# Side-chain variation at the interface between a minibinder and LpqN

The target was the lipoprotein LpqN from Micrococcales, represented by a sequence that may cover only one domain of the protein.

Target sequence: MTTVQFPSQDFPAPPALAFECPEGWRPLTNVATQLAVGKEVPEGQFRPNVIAVVTRVRSTYSLDDAIREVTEALTPLDGYAEVGRETTEVDGRTMFRIEVTFSDPHGATMAQAIRLFVLDRGPVRDLVQLTGSCLAPQVESTWPEIRAIQASLRITDGEA

Its binding site comprised the face of a β-sheet, a neighbouring helix and the surrounding loops. A 68-residue minibinder was modelled against this surface.

Starting binder sequence: SRYYLILVAIINDKQGESPDDLILVFRIFDDDVPDDEDNIRYLIKTSEGDEMIMTFEEVKEYLRKANE

Predicted starting complex, target first:
Amino acid sequence: MTTVQFPSQDFPAPPALAFECPEGWRPLTNVATQLAVGKEVPEGQFRPNVIAVVTRVRSTYSLDDAIREVTEALTPLDGYAEVGRETTEVDGRTMFRIEVTFSDPHGATMAQAIRLFVLDRGPVRDLVQLTGSCLAPQVESTWPEIRAIQASLRITDGEA
Amino acid sequence: SRYYLILVAIINDKQGESPDDLILVFRIFDDDVPDDEDNIRYLIKTSEGDEMIMTFEEVKEYLRKANE
Repeated sequence: MTTVQFPSQDFPAPPALAFECPEGWRPLTNVATQLAVGKEVPEGQFRPNVIAVVTRVRSTYSLDDAIREVTEALTPLDGYAEVGRETTEVDGRTMFRIEVTFSDPHGATMAQAIRLFVLDRGPVRDLVQLTGSCLAPQVESTWPEIRAIQASLRITDGEA
Repeated sequence: SRYYLILVAIINDKQGESPDDLILVFRIFDDDVPDDEDNIRYLIKTSEGDEMIMTFEEVKEYLRKANE
């Protein structure tokens, strides 16, 4: 008879995440994700946001798998267009990022910036997806803020 | 086998109790299920804690209504 526990070597703690919440932004604590911030905007406007989601995946899941799945999820969106993509090294970790546009249900253009990391946790891996979103009219003032928040991400291992 | 969630859309939850409320739309991937049109599903999460599984067309209608 043995005890199983969380966290443990077989069931590692989730990664610890942090990113900056600049002036004019605030935490979105009601959002059902690991971490979220939103920009202060007038009532009725779309609230620009940066959201982090962590998904535990199989130990053979690769960044290439994540890129394929994210691309597959995005390409059916109405008006989909890819602005650009890049794979690079950030603080010793491989990161993929992609910037896209698509039409929301009412015809407004949404812009999204997505960053992906696949963390090796031993018996499992963790997929970190960082998504920043705003509408096209907001891009000129807000896109640099979204990129800065995303660039400030720090990922540290959780304690077992 | 596991479900994987890829966040694909975020909108304001105008029906929410807080101006900070968002609706999150995830595409669901499943390692063990063939990926064809009839099997594509989305998970909707609201700030009220609702979770709903929908087809692509159901998501489009849901988001249209949520923004009215």

The target offered nonpolar side chains such as Val31, Ile51, Val53 and Ala73, together with the basic Arg26, Arg47 and Arg58 and the acidic Glu69 and Glu72. The binder met them mainly with its first two strands, assisted by loops and a helix. All structures and binding outcomes described here were computational predictions, and none was measured. Each step edited the best design so far, termed the parent sequence, and was compared with it.

## The first two strands and their connecting loop

The first step was I10V/S18H/P19A. Binder Ile10, in the first strand, rested on target Ile51, while in the following loop Ser18 grazed target Asn30 and the Pro19 backbone hydrogen-bonded to target Arg47. Predicted binding was essentially unchanged, and the parent sequence was retained. Val10 still met Ile51, His18 had no stable partner, and Ala19 only brushed Arg47, suggesting that these loop contacts contributed little.

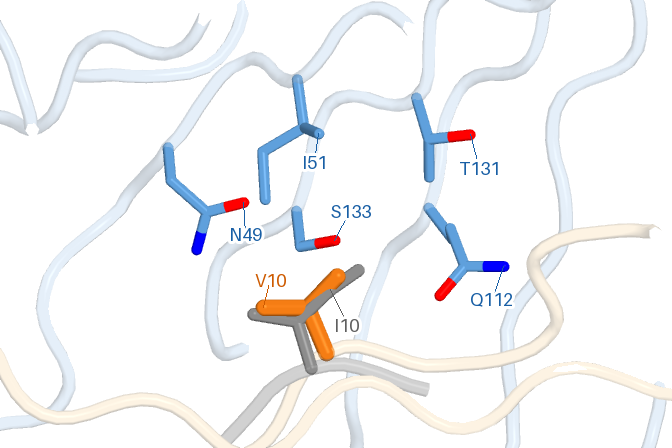
The I10V edit, with the old side chain in gray, the new one in orange, and target Asn49, Ile51 and Thr131 among the residues in blue. Each close-up shows one of several predicted models, with close polar atoms joined by dashes; the text goes by what most predictions agree on, which may be fewer bonds.

The next step, F29V, altered a second-strand residue whose ring lay against Glu69, Glu72 and Ala73 of the target helix. A large predicted loss followed, and the edit was discarded. The variant could not be placed reliably on the target. A short, branched valine probably could not cover the helical surface spanned by phenylalanine.

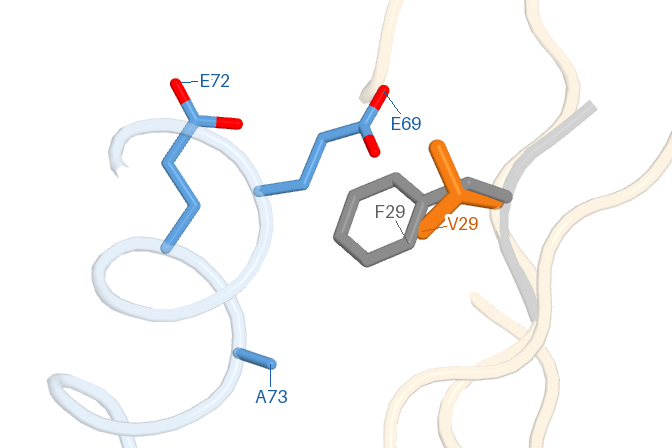
The F29V edit beside target Glu69, Glu72 and Ala73.

F29H replaced the same helix-facing phenylalanine with histidine. This too produced a large predicted loss and was dropped. Again the model gave no dependable binding arrangement. An aromatic ring alone was apparently insufficient, perhaps because imidazole is smaller and more polar than a phenyl group.

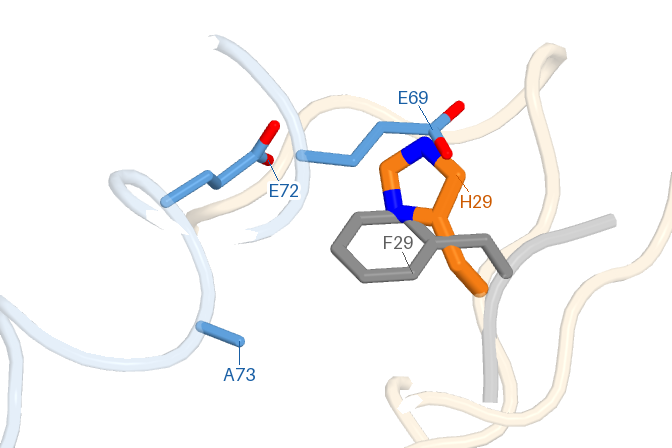
The F29H variant laid onto the earlier design's pose, with target Glu69, Glu72 and Ala73.

In I10V/N12Q, both edits lay in the first strand, where Ile10 contacted target Ile51, and Asn12 touched target Phe46 and hydrogen-bonded to the backbone of Gln45 and Arg47. The pair gave a predicted gain and entered the parent sequence. Val10 and Gln12 preserved the packing, although the asparagine's hydrogen bonds disappeared, as did one between binder Arg64 and target His106. Binder Leu7 and Ala9 newly reached target Thr131 and Phe102, respectively, so the strand may have seated more closely. The earlier neutral step containing I10V hinted at a role for Gln12, but neither edit was tested alone.

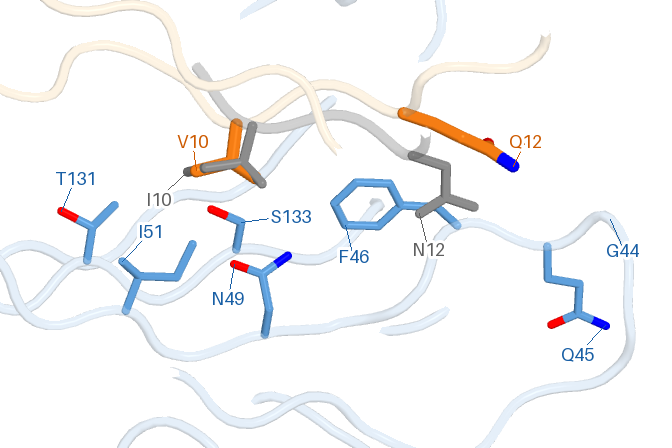
The I10V/N12Q edits near target Gln45, Phe46, Ile51 and Thr131.

## Along the first strand and toward the target helix

Y4H changed a binder tyrosine that lay among target Thr55, Val57, Tyr61 and Glu69 and hydrogen-bonded to Glu69. The result was a predicted gain, and His4 was carried forward. Histidine kept all of these interactions, while the backbone of binder Asp31 acquired a hydrogen bond to target Arg58. The smaller ring may have fitted more comfortably, although its own contacts did not explain the difference.

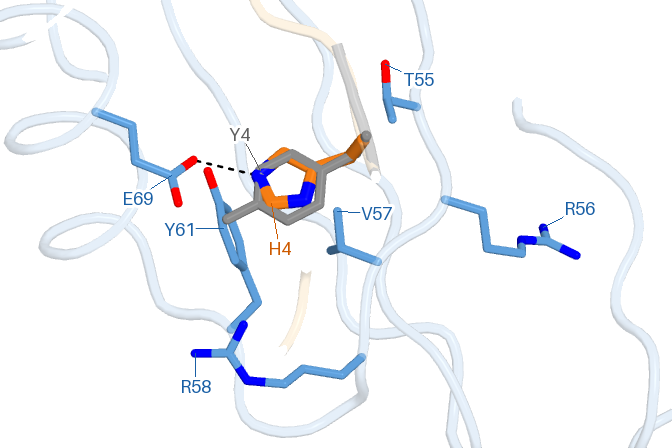
The Y4H edit among target Thr55, Val57, Tyr61 and Glu69.

A9N/K45V involved binder Ala9, which touched target Phe102, and third-strand Lys45, which only skimmed target Ala32. No appreciable change was predicted, so neither edit was kept. Asn9 and Val45 made the same contacts as their predecessors. Elsewhere, new hydrogen bonds to target Arg47 and His106 may have offset the lost contact between binder Val8 and target Ala73.

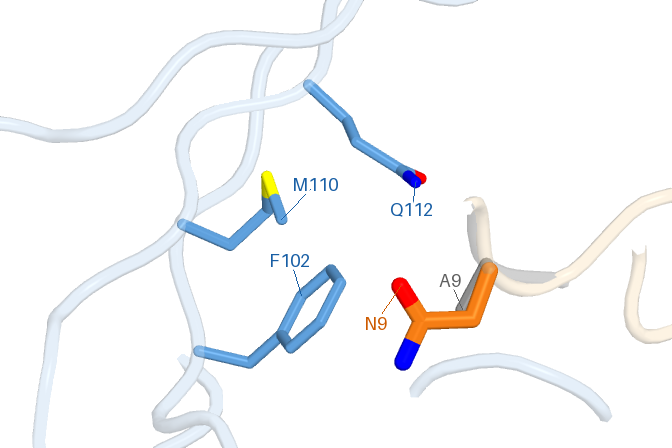
The A9N edit beside target Phe102, Met110 and Gln112.

The following step combined V10I/F29I/F56L. In the parent sequence, Val10 met target Ile51, Phe29 met target Glu69, and Phe56 in the binder helix met target Pro76. The combination incurred a predicted loss and was set aside. Ile10 reached target Ile51 and Thr131, and Ile29 still touched Glu69, but Leu56 made no lasting contact and binder Arg27 lost its salt bridge to target Glu72. Removal of the Phe29 ring was a plausible cause, given the earlier edits there, though this step did not isolate it.

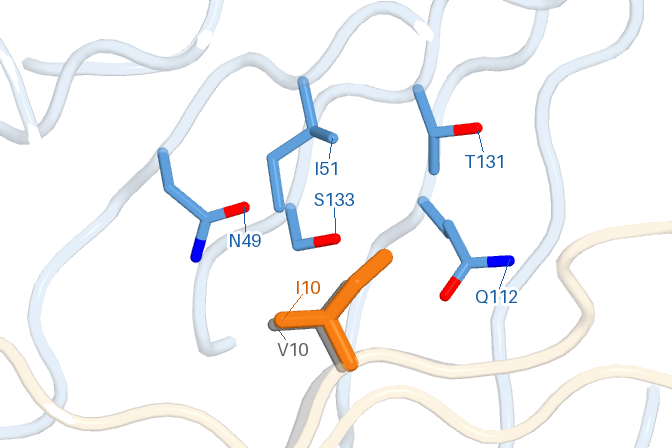
The V10I edit near target Asn49, Ile51 and Thr131.

H4R exchanged the binder histidine that packed against target Thr55, Val57 and Tyr61 and hydrogen-bonded to Glu69. The prediction stayed about level, and His4 remained. Arg4 formed a salt bridge with Glu69 and retained Val57 and Tyr61, but it also approached the positively charged target Arg58, whose hydrogen bond to binder Asp31 was lost. Attraction and repulsion may have roughly cancelled.

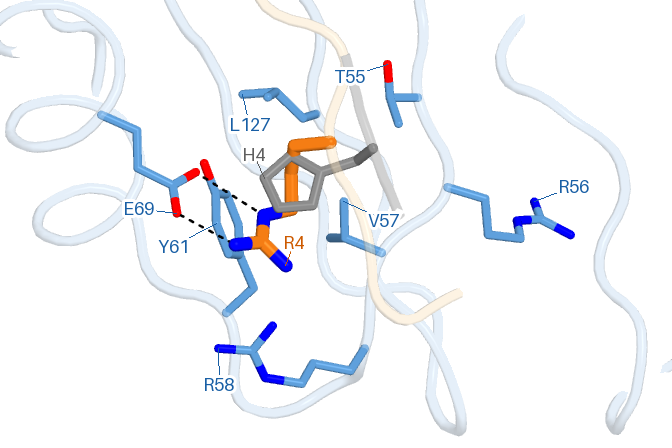
The H4R edit among target Val57, Arg58, Tyr61 and Glu69.

## The loops and the second strand

K14Y concerned a binder loop lysine in only marginal contact with target His106. It brought neither a predicted gain nor a loss and was not adopted. Tyr14 hydrogen-bonded to the backbone of target Phe46, and binder Gln12 and Pro19 gained hydrogen bonds to target Arg47. Such peripheral bonds may have added little because they replaced comparable bonds to water.

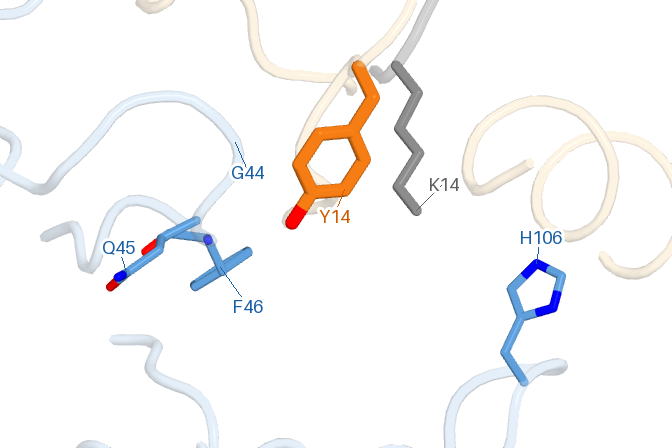
The K14Y edit near target Gly44, Gln45, Phe46 and His106.

Before the step I11L/L24Y/D31T, binder Ile11 rested on target Pro105, Leu24 rested on target Val31, and the Asp31 backbone bonded to target Arg58. The variant showed a predicted loss, leaving the parent sequence in place. Leu11 and Thr31 made only glancing contacts, while Tyr24 shifted to target Ala32, Thr33 and Ile51. Binder Asp21 and Ser47 both lost hydrogen bonds to target Asn30. Disturbance of that target loop, or removal of a negative charge near Arg58, could have been responsible.

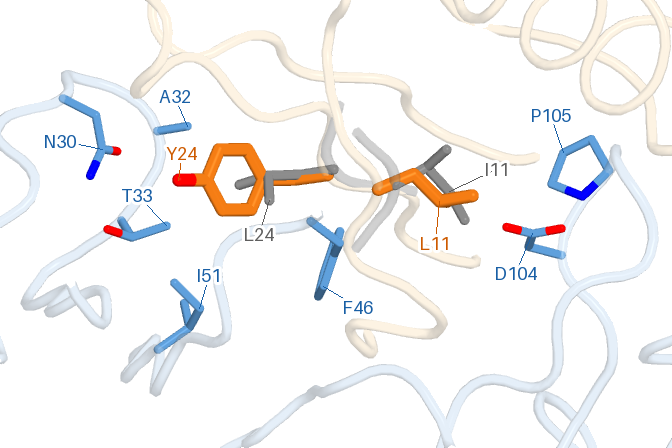
The I11L/L24Y edits with target Ala32, Thr33, Phe46, Ile51 and Pro105.

F56M replaced the ring in the binder helix that lay against target Pro76. The outcome was neutral in the prediction, and Phe56 stayed. Met56 maintained the proline contact, suggesting that a flexible nonpolar chain could serve here about as well as an aromatic one.

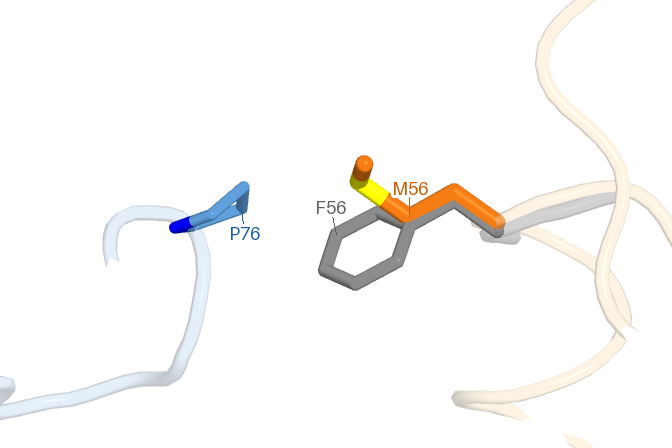
The F56M edit beside target Pro76.

D20E/D31W altered two binder loop aspartates. Asp20 formed salt bridges with target Arg26 and Arg47 and touched Leu28, while Asp31 bonded through its backbone to target Arg58. A predicted loss resulted, and both aspartates were retained. Glu20 kept the Arg26 bridge but merely packed against Arg47, and Trp31 lay on target Val57 and Arg58 without the hydrogen bond. Poorer pairing with the target's arginines was a likely explanation, although either edit could have dominated.

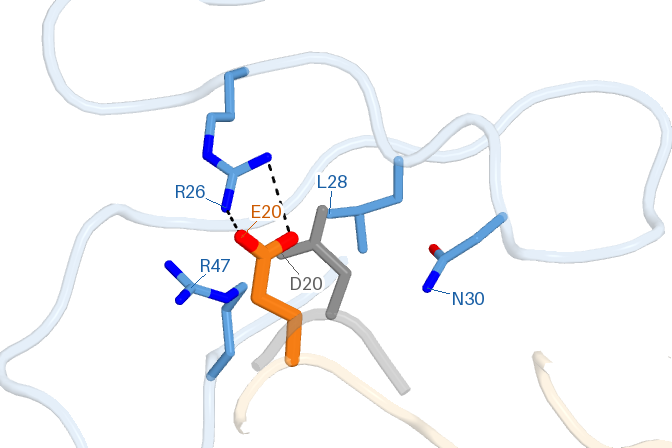
The D20E edit among target Arg26, Leu28, Asn30 and Arg47.

A9I/R27P changed binder Ala9, adjacent to target Phe102, and second-strand Arg27, which paired with target Glu72 and leaned on Ala73. The predicted loss was large, and the variant was abandoned. Ile9 only grazed target Leu77 and Gln112, while Pro27 kept Ala73 but could not form the salt bridge. Proline also lacks the amide hydrogen used in strand pairing, so it may have distorted the sheet, consistent with binder Leu24 leaving target Val31. A contribution from Ile9 could not be excluded.

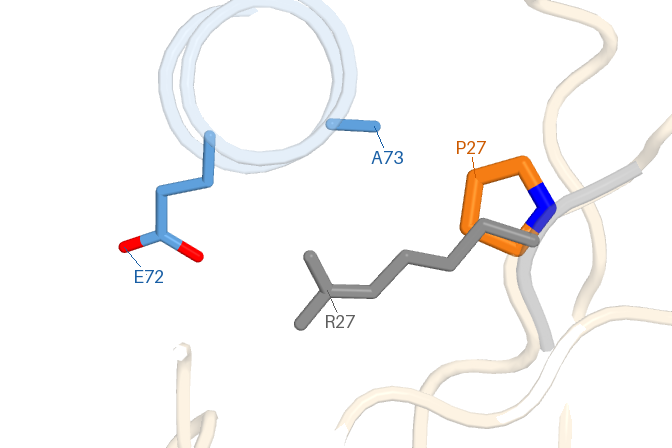
The R27P edit beside target Glu72 and Ala73.

## The rim around target Arg47 and Pro105

A9Y/P19W/L24F introduced aromatic residues where binder Ala9 touched target Phe102, Pro19 brushed target Arg47 and Leu24 touched target Val31. Predicted binding hardly moved, and the parent sequence stood. Tyr9 extended to target Pro105 and Met110, Trp19 covered target Glu43 and Arg47, and Phe24 met target Asn30, Ala32, Thr33 and Ile51. The added packing may have been balanced by losses elsewhere, including the hydrogen bond from binder Asp21 to Asn30.

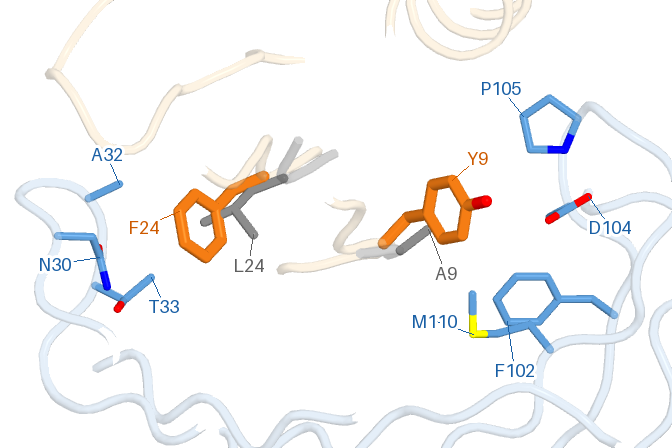
The A9Y/L24F edits with target Asn30, Ala32, Thr33, Phe102, Pro105 and Met110.

P19D placed an acid at the binder loop position that lightly touched target Arg47. The step made no clear predicted difference and was not carried forward. Asp19 did form a salt bridge with Arg47, but binder Asp20 already engaged that arginine, so another carboxylate probably offered little.

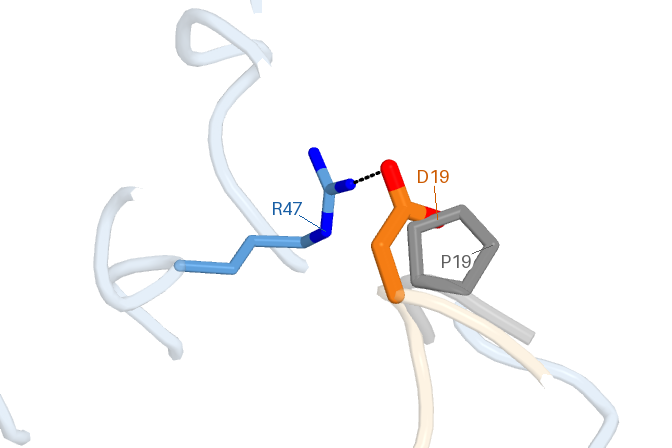
The P19D edit beside target Arg47.

I11A/E48D/N67M spanned a strand, a loop and the helix of the binder. Ile11 lay against target Pro105, Glu48 had no persistent target partner, and Asn67 both packed against and hydrogen-bonded to target His106. Together the edits yielded a predicted gain and were kept. Neither Ala11 nor Asp48 held a steady contact, whereas Met67 settled on target Asp104 and Pro105. Binder Gln12 and Arg64 gained hydrogen bonds to target Arg47 and His106, respectively. Shortening residue 11 may have made room for methionine against this target loop, but the individual contributions were unresolved.

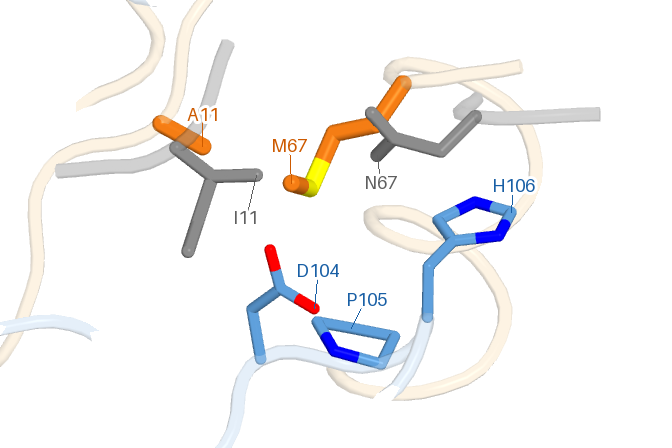
The I11A/N67M edits near target Asp104, Pro105 and His106.

## The interface as a whole

The best design carried Y4H/I10V/I11A/N12Q/E48D/N67M. It showed a large predicted gain over the starting binder, and its interface was modelled with confidence.

Final binder sequence: SRYHLILVAVAQDKQGESPDDLILVFRIFDDDVPDDEDNIRYLIKTSDGDEMIMTFEEVKEYLRKAME

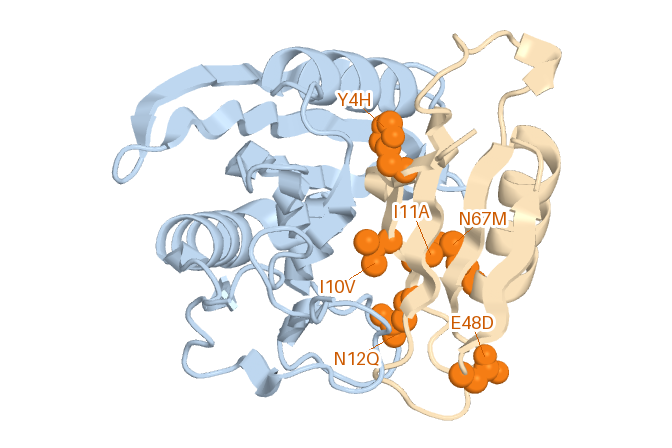
The final complex, with the target in pale blue, the binder in pale orange and side chains differing from the start as orange spheres.

The predictions favored a binder whose first two strands presented nonpolar side chains to the target's sheet, helix and adjoining loops, through Ile6, Leu7, Val8, Val10, Leu22, Leu24 and Phe26, although most of these were never varied. The clearest preference was for a large hydrophobic ring at binder position 29, against the target helix. At position 4, histidine outperformed tyrosine near target Glu69, and arginine was comparable to histidine. Val10 with Gln12, and Ala11 with Asp48 and Met67, were favored as groups, while position 56 accepted phenylalanine or methionine.

Around this core, the predictions favored complementary charges, with binder Asp20 near target Arg26 and Arg47, binder Arg27 near target Glu72, and binder Asp31 near target Arg58, though this evidence came from combined edits. Extra aromatic bulk or polar contacts at binder positions 9, 14 and 19 brought no evident benefit. The changes to avoid, on these predictions, were smaller or more polar replacements for Phe29 and, less certainly, proline in the second strand and disruption of the existing charge pairs.